Side-chain edits to a minibinder against a YbjN domain-containing protein

The surface covered by the binder ran across several strands of the target, over the loops beside them and onto the end of a helix, mixing charged side chains with aromatic rings and exposed backbone. The target was a YbjN domain-containing protein from Actinomycetota, and the binder was a 74-residue minibinder. Nothing here was measured: the structures and every effect on binding reflect a prediction model's assessment of the interface.

Target sequence: MLHGSQISLLYLCATTSSGGIYMNESFTVEEIAELIRDEGYKALVTIDEDEDAFISSASDGAEWDVVMHGLSPFFGSISFRYLLFSETDPIEECNKFNNDYRFLKLYRVVDEEAVKGKFYVRAEMDCDFAGGVSKLLVSATIRRWIALLPIAEDAIYGKLSSGLESENQ

Starting binder sequence: MKITIVIDRYGSKGPRVYVKEEDGLELPMAYIVPPDDPDLGDLSDDELVDEALERVREQFDPDAEVVEKIVRDV

A model of the two together, with the target as the first chain:
Amino acid sequence: MLHGSQISLLYLCATTSSGGIYMNESFTVEEIAELIRDEGYKALVTIDEDEDAFISSASDGAEWDVVMHGLSPFFGSISFRYLLFSETDPIEECNKFNNDYRFLKLYRVVDEEAVKGKFYVRAEMDCDFAGGVSKLLVSATIRRWIALLPIAEDAIYGKLSSGLESENQ
Amino acid sequence: MKITIVIDRYGSKGPRVYVKEEDGLELPMAYIVPPDDPDLGDLSDDELVDEALERVREQFDPDAEVVEKIVRDV
């Protein structure tokens, strides 16, 4: 037989979406936007004609998005996304960053080859709610995204300053 | 609202332009500028400020005023 406190916790997880501590397998776009605002950032919700939803936010001079995935209005996962670009093929820089850092990943966007000698890079971090997550986990994920994004920028844009470095070398 | 426009220029890269309110919070959707976009490199600092202000007035507050411009060359 489960201990009384264990039974109470299991009962809350199985029987309620309000009051007490519980795990969420989905969120609405408004719930995620509220968590972003609670962290001290603007969040603007967009819902298109197909009921797809995303949030626009900004930090440290970067405007980034959270894309909601799944069946509206209770979405099962999200992606944080930010678009960068590079004058040189960034694949090695992306791979190095991905080897050095967890969670946030950089990749060259496929099928959008260089325009005017430029390549597109996406910074992406995903959060899956399957099996249940707390709002505290989602809030921590938001903070992690925001903390990693400038580091990801430096991995791509710091290399793009190589013209000046070449003159100094 | 009262806003600060920040313009970062990175040598041969295109400018980054973003907007802050007086409380220091950044407005999303005001202006996203990848540093290497050469089409935006053709705009002067004043032209970038005018574009950013117009976008803020369209999306947030038609009476928005620029109270500070910060231009940084890196």

Each variant was a single edit to the current lead, meaning the best design up to that point, beginning with the starting binder.

Changing lysine 13 to valine, in the binder's second strand, was predicted to be helpful. The lysine had made a hydrogen bond to the backbone of target Tyr157, whereas the valine rested against that residue, and the binder shifted on the target. A compact nonpolar side chain may suit this aromatic neighbour better than a long charged one, and valine also favours strands. The variant became the current lead.

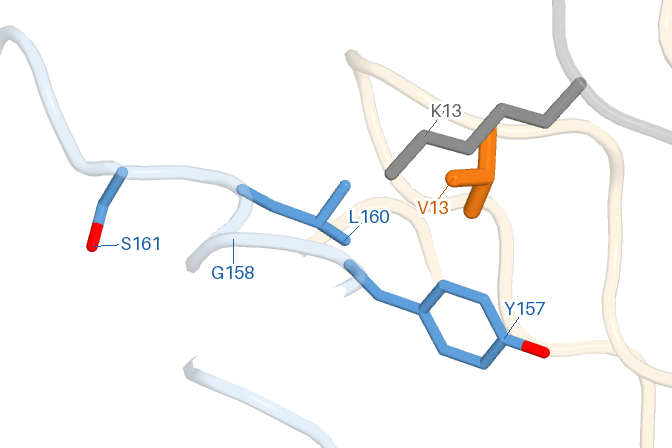
Lysine 13 to valine, with the old side chain in gray, the new one in orange, and target Tyr157, Gly158, Leu160 and Ser161 in blue. Each close-up shows one of several predicted models, with close polar atoms joined by dashes; the text goes by what most predictions agree on, which may be fewer bonds.

Proline 15 to arginine, in the same strand, came out ahead in the prediction. Neither residue held a steady contact with the target, so the contacts did not explain the gain. One possibility is that removing proline, which lacks a backbone NH and fits strands poorly, steadied this part of the binder. The edit was carried forward.

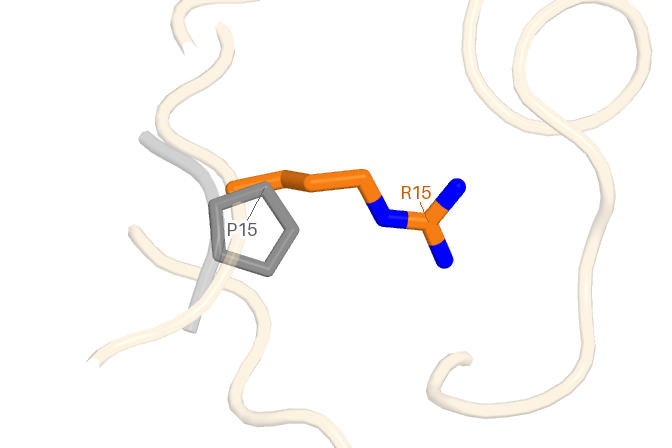
Proline 15 to arginine, with no target residue near enough to be drawn.

Leucine 27 to tryptophan, in a binder loop, underperformed badly in silico. The leucine had lain against target Lys42, and with tryptophan the binder could no longer be placed on the target with confidence. The large, rigid ring may have been difficult to accommodate there. The current lead kept its leucine.

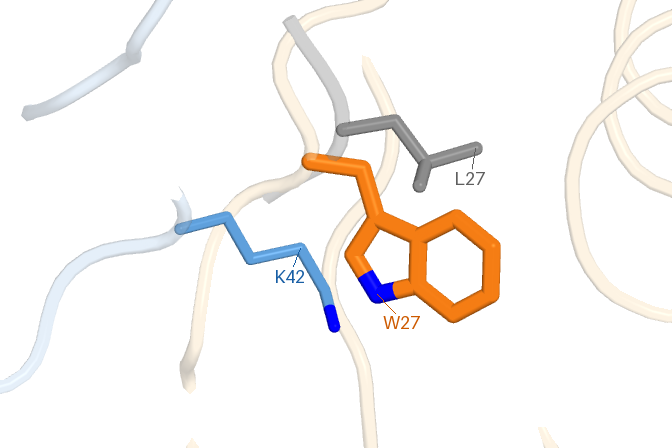
Leucine 27 to tryptophan, beside target Lys42.

The variant changing tyrosine 10 to arginine, in the binder's first strand, outperformed the current lead in silico. The tyrosine had only grazed target Glu153. The arginine formed salt bridges with target Glu153 and Asp154, lay along Tyr157 and Leu160, and made a hydrogen bond to the backbone of Gly158. Elsewhere, binder Arg16 gained a hydrogen bond to target Tyr82, while binder Val13 lost contact with target Leu160. Arginine seemed well matched to this helix end, offering a positive tip to the acids and a long stem to the nonpolar residues. This variant took over as the current lead.

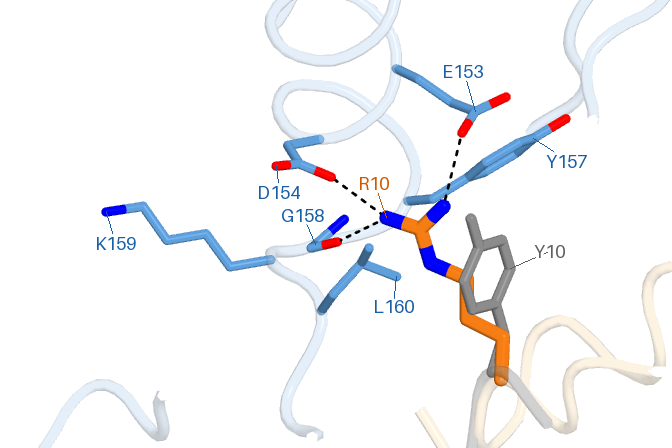
Tyrosine 10 to arginine, among target Glu153, Asp154, Tyr157, Gly158 and Leu160.

Leucine 27 to valine was expected to hurt a great deal. In this comparison both side chains only brushed target Lys42 and Ala58, but the binder moved. Its Arg10 lost the packing on target Tyr157 and the bond to the Gly158 backbone, and its Arg16 lost the bond to target Tyr82, although its Val13 regained target Leu160. Since a larger and a smaller residue had both fared poorly, leucine's particular shape may have helped seat the loop. The edit was dropped.

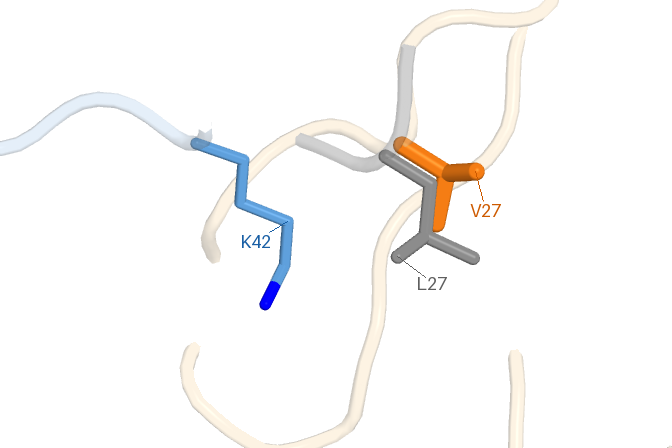
Leucine 27 to valine, next to target Lys42.

Alanine 30 to threonine, further along the binder loop, came out far behind in the prediction. The backbone at this position kept its hydrogen bond to target Glu63, and the threonine added packing against that residue. However, binder Arg10 lost its salt bridge to target Asp154 and its bond to the Gly158 backbone. The extra bulk may have bought a local contact at the expense of the fit elsewhere. Alanine stayed.

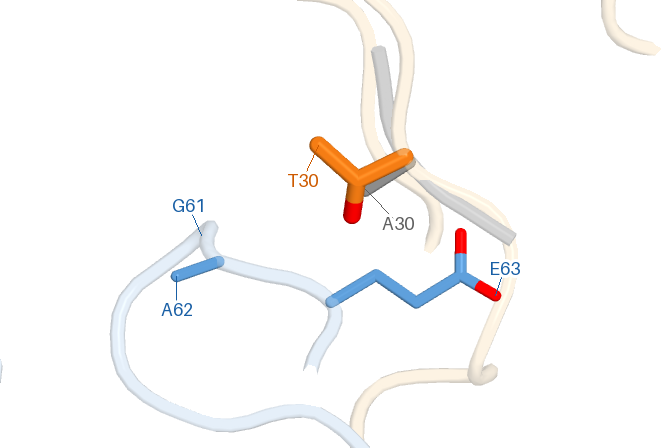
Alanine 30 to threonine, with target Gly61, Ala62 and Glu63.

In the binder's first helix, phenylalanine 60 to valine was predicted to be very harmful. The phenylalanine had made only glancing contact with target Leu44, yet the variant had no reliable modelled position on the target. So light a contact hardly explained the loss, and the ring may instead have supported the binder's own fold. The edit was not kept.

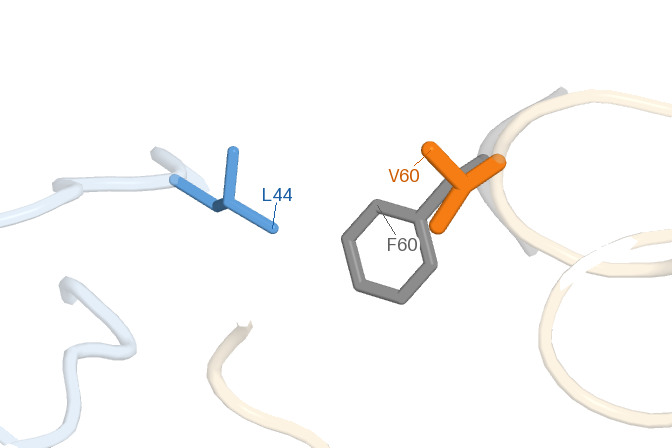
Phenylalanine 60 to valine, near target Leu44.

Changing glutamate 26 to tyrosine left the design far behind in the prediction. This binder loop residue had nestled against target Ala58, Ser59 and Asp60 and made hydrogen bonds to the backbone of Asp60 and Gly61. With tyrosine, the arrangement of the complex became uncertain. A carboxylate is well suited to accepting bonds from backbone NH groups, a role that a bulky phenol probably could not fill. The current lead was unchanged.

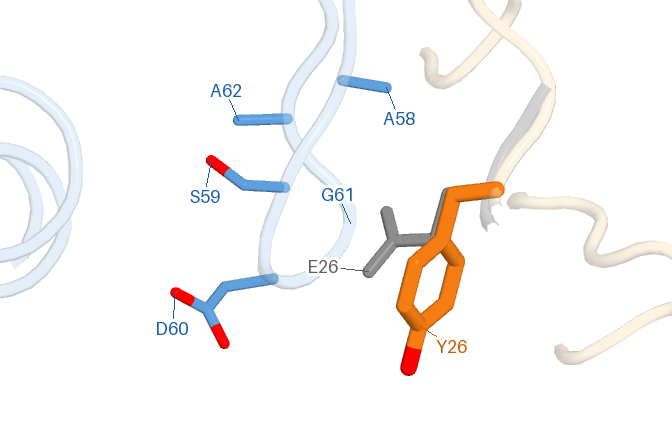
Glutamate 26 to tyrosine, overlaid on the earlier design's pose, with target Ala58, Ser59, Asp60 and Gly61.

Isoleucine 32 to methionine, in the binder's third strand, was expected to help. Both side chains sat against target Phe85 and Tyr157, and the variant also gained a salt bridge between binder Asp36 and target Lys118. Methionine is flexible and its sulfur interacts favourably with aromatic rings, so it may have fitted the same partners more closely than branched isoleucine. The edit joined the current lead.

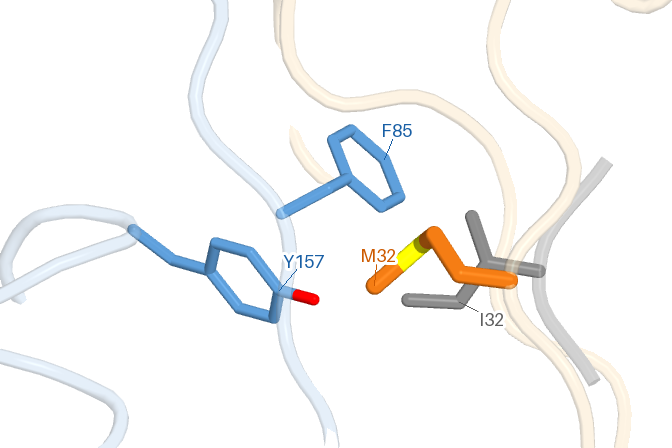
Isoleucine 32 to methionine, alongside target Phe85 and Tyr157.

Arginine 10 to asparagine underperformed in silico. The salt bridges to target Glu153 and Asp154, the packing and the bond to Gly158 gave way to a faint touch on Tyr157. Binder Val74 also lost its hold on target Leu160 and Ser161. Binder Arg16 traded target Tyr82 for the Asp60 backbone, and binder Asp23 gained a salt bridge to target Lys42. Asparagine, short and neutral, presumably lacked the reach and charge for this acidic patch, and arginine was retained.

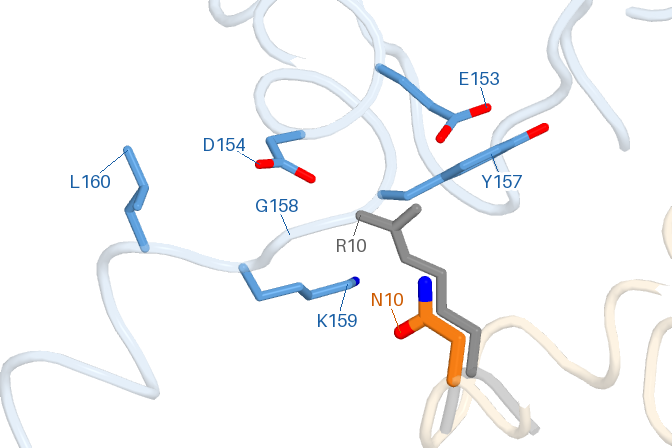
Arginine 10 to asparagine, with target Glu153, Asp154, Tyr157, Gly158 and Leu160.

The edit of glutamate 26 to glycine was predicted to do severe harm. It removed the side chain that had engaged the target from Ala58 to Gly61, and no trustworthy placement of the binder emerged. Together with the tyrosine result, this suggested that the site depended on glutamate's own hydrogen bonding and fit, though glycine may also have loosened the loop. The variant was set aside.

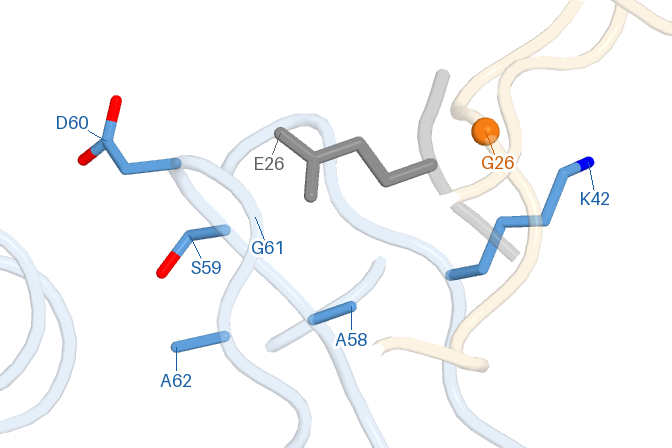
Glutamate 26 to glycine, overlaid on the earlier design's pose, with target Lys42 and Ala58 through Ala62.

Lysine 69 to arginine, in the binder's fourth strand, was predicted to be harmless, ranking about level with the current lead. Neither side chain engaged the target consistently, and the exchange preserved the positive charge, which probably explained the lack of effect. The edit was not carried forward.

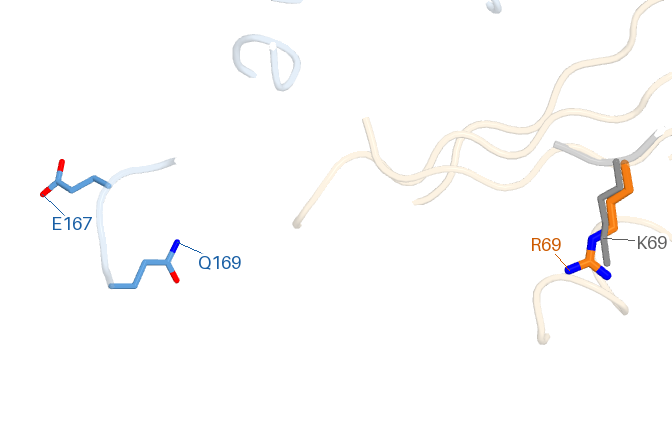
Lysine 69 to arginine, with target Glu167 and Gln169.

Arginine 16 to tyrosine, in the binder's second strand, underperformed by a wide margin in silico. The arginine had rested on target Gly61 and bonded to its backbone, while also making a hydrogen bond to Tyr82 and a salt bridge to Glu153. The tyrosine variant could not be positioned with any certainty. A neutral, rigid ring was probably unable to link the target's loop, strand and helix in the same way. Arginine remained.

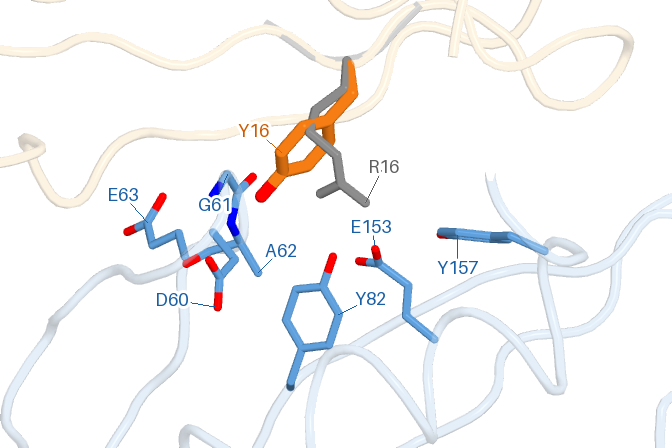
Arginine 16 to tyrosine, overlaid on the earlier design's pose, with target Gly61, Tyr82, Glu153 and their neighbours.

Reversing a charge in the binder's fourth strand, aspartate 73 to arginine, was expected to hurt considerably. The aspartate had only skimmed target Glu165, and the arginine found no lasting partner despite that nearby acid. Binder Val74 came away from target Leu160 and Ser161, and binder Arg16 switched from target Tyr82 to the Asp60 backbone. Binder Pro28 gained packing on target Lys42, while binder Glu26 came close to the like charge of target Asp60. The harm therefore appeared to be indirect, and the edit was discarded.

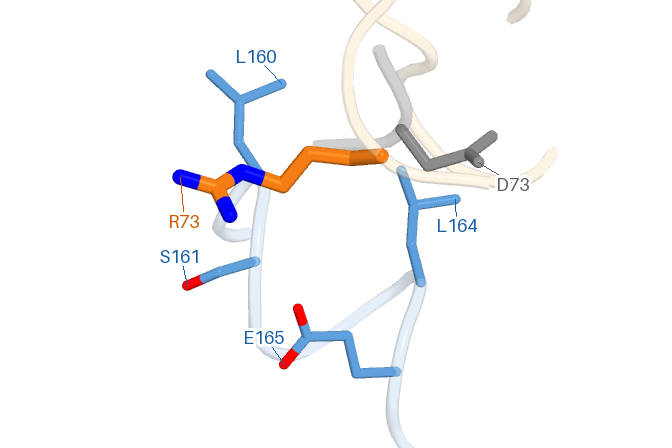
Aspartate 73 to arginine, near target Leu160, Ser161, Leu164 and Glu165.

Returning arginine 10 to tyrosine came out far behind in the prediction. The tyrosine made a hydrogen bond to target Glu153, but the arginine's salt bridges, packing and backbone bond were gone. Also lost were the bond from binder Arg16 to target Tyr82 and the contacts of binder Val74 with target Leu160 and Ser161. As with asparagine, a neutral polar group seemed a poor substitute for a long cation. The current lead kept Arg10.

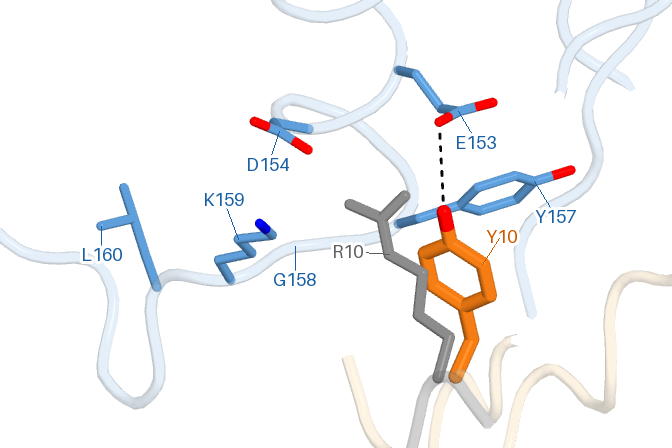
Arginine 10 to tyrosine, beside target Glu153, Asp154, Tyr157, Gly158 and Leu160.

Leucine 27 to tryptophan, now tried with binder Arg10 and Met32 in place, was again predicted to be very harmful. This time the ring was modelled against target Leu44 as well as leucine's partner Lys42, and binder Leu25 reached target Tyr41. But binder Glu21 lost its packing on target Lys42, and binder Asp36 lost its salt bridge to target Lys118. Binder Arg16 exchanged target Tyr82 for the Asp60 backbone, and binder Glu26 drew near that same acidic residue. The added packing apparently disturbed more than it contributed, so leucine stayed.

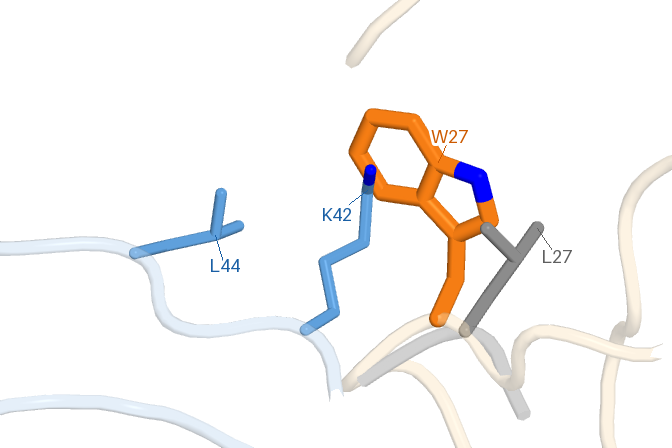
Leucine 27 to tryptophan, with target Lys42 and Leu44.

With the edit of alanine 30 to leucine, the design underperformed heavily in silico. The alanine's backbone had bonded to target Glu63, whereas the leucine variant gave no dependable model of the complex. Read alongside the threonine result, this suggested that the binder's main chain ran too close to the target here for a larger side chain. The edit was not adopted.

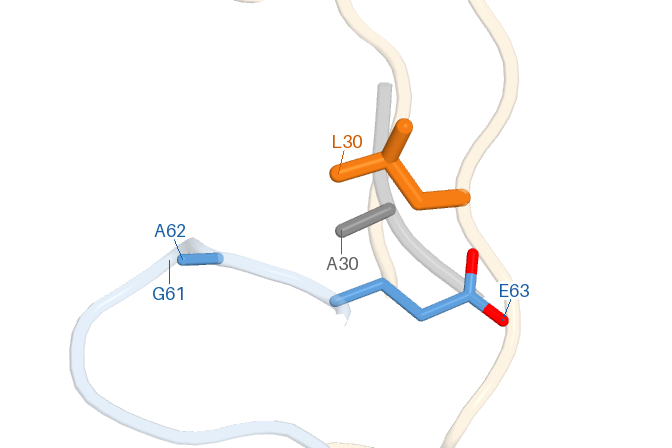
Alanine 30 to leucine, next to target Gly61, Ala62 and Glu63.

At the binder's C-terminus, valine 74 to methionine came out behind in the prediction. The methionine still bonded through its backbone to target Ser161, now including a bond between the main chains, but it lacked valine's packing on target Leu160. Binder Arg16 also lost its bond to target Tyr82. A short, branched side chain may have sat more readily against the target leucine than a long, mobile one. Valine was retained.

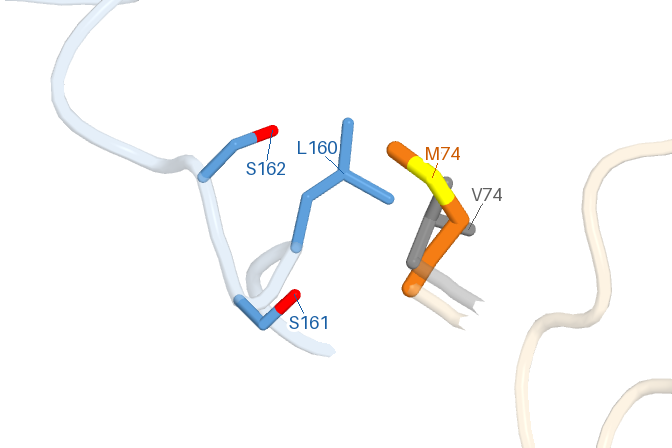
Valine 74 to methionine, with target Leu160, Ser161 and Ser162.

The best design overall combined lysine 13 to valine, proline 15 to arginine, tyrosine 10 to arginine and isoleucine 32 to methionine. It far outperformed the starting binder in silico, and its interface was predicted with confidence.

Final binder sequence: MKITIVIDRRGSVGRRVYVKEEDGLELPMAYMVPPDDPDLGDLSDDELVDEALERVREQFDPDAEVVEKIVRDV

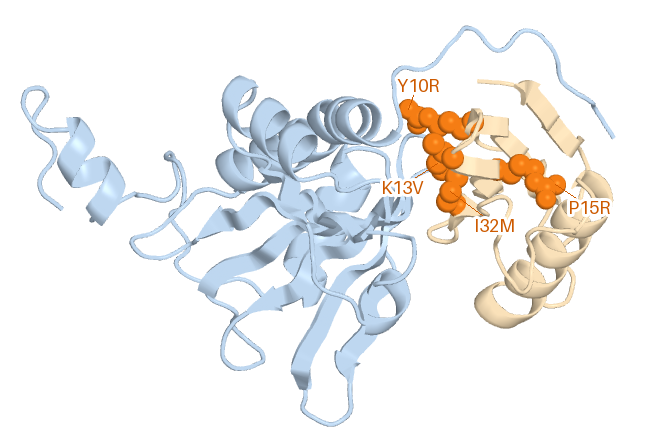
The whole final complex, with the target in pale blue, the binder in pale orange and the side chains that differ from the start as orange spheres.

The predictions favoured long, positive side chains facing the target's acidic helix: binder Arg10 for target Glu153 and Asp154, and binder Arg16 for target Glu153, Tyr82 and Gly61. Against target Phe85 and Tyr157 they favoured nonpolar residues, with valine at binder position 13 and methionine at 32. The target backbone at Asp60 and Gly61 was best served by glutamate at binder position 26, and target Leu160 by valine at 74. The binder loop did best with leucine at 27 beside target Lys42 and a small alanine at 30 beside target Glu63.

The choices to avoid, according to the predictions, were neutral replacements for binder Arg10, Arg16 or Glu26, extra bulk at position 30, tryptophan or valine at 27, and proline in the strand at 15. Binder Phe60 and Asp73 were also better left alone despite their slight contact with the target. A new local contact was not favoured when it came at the cost of salt bridges and hydrogen bonds elsewhere in the interface.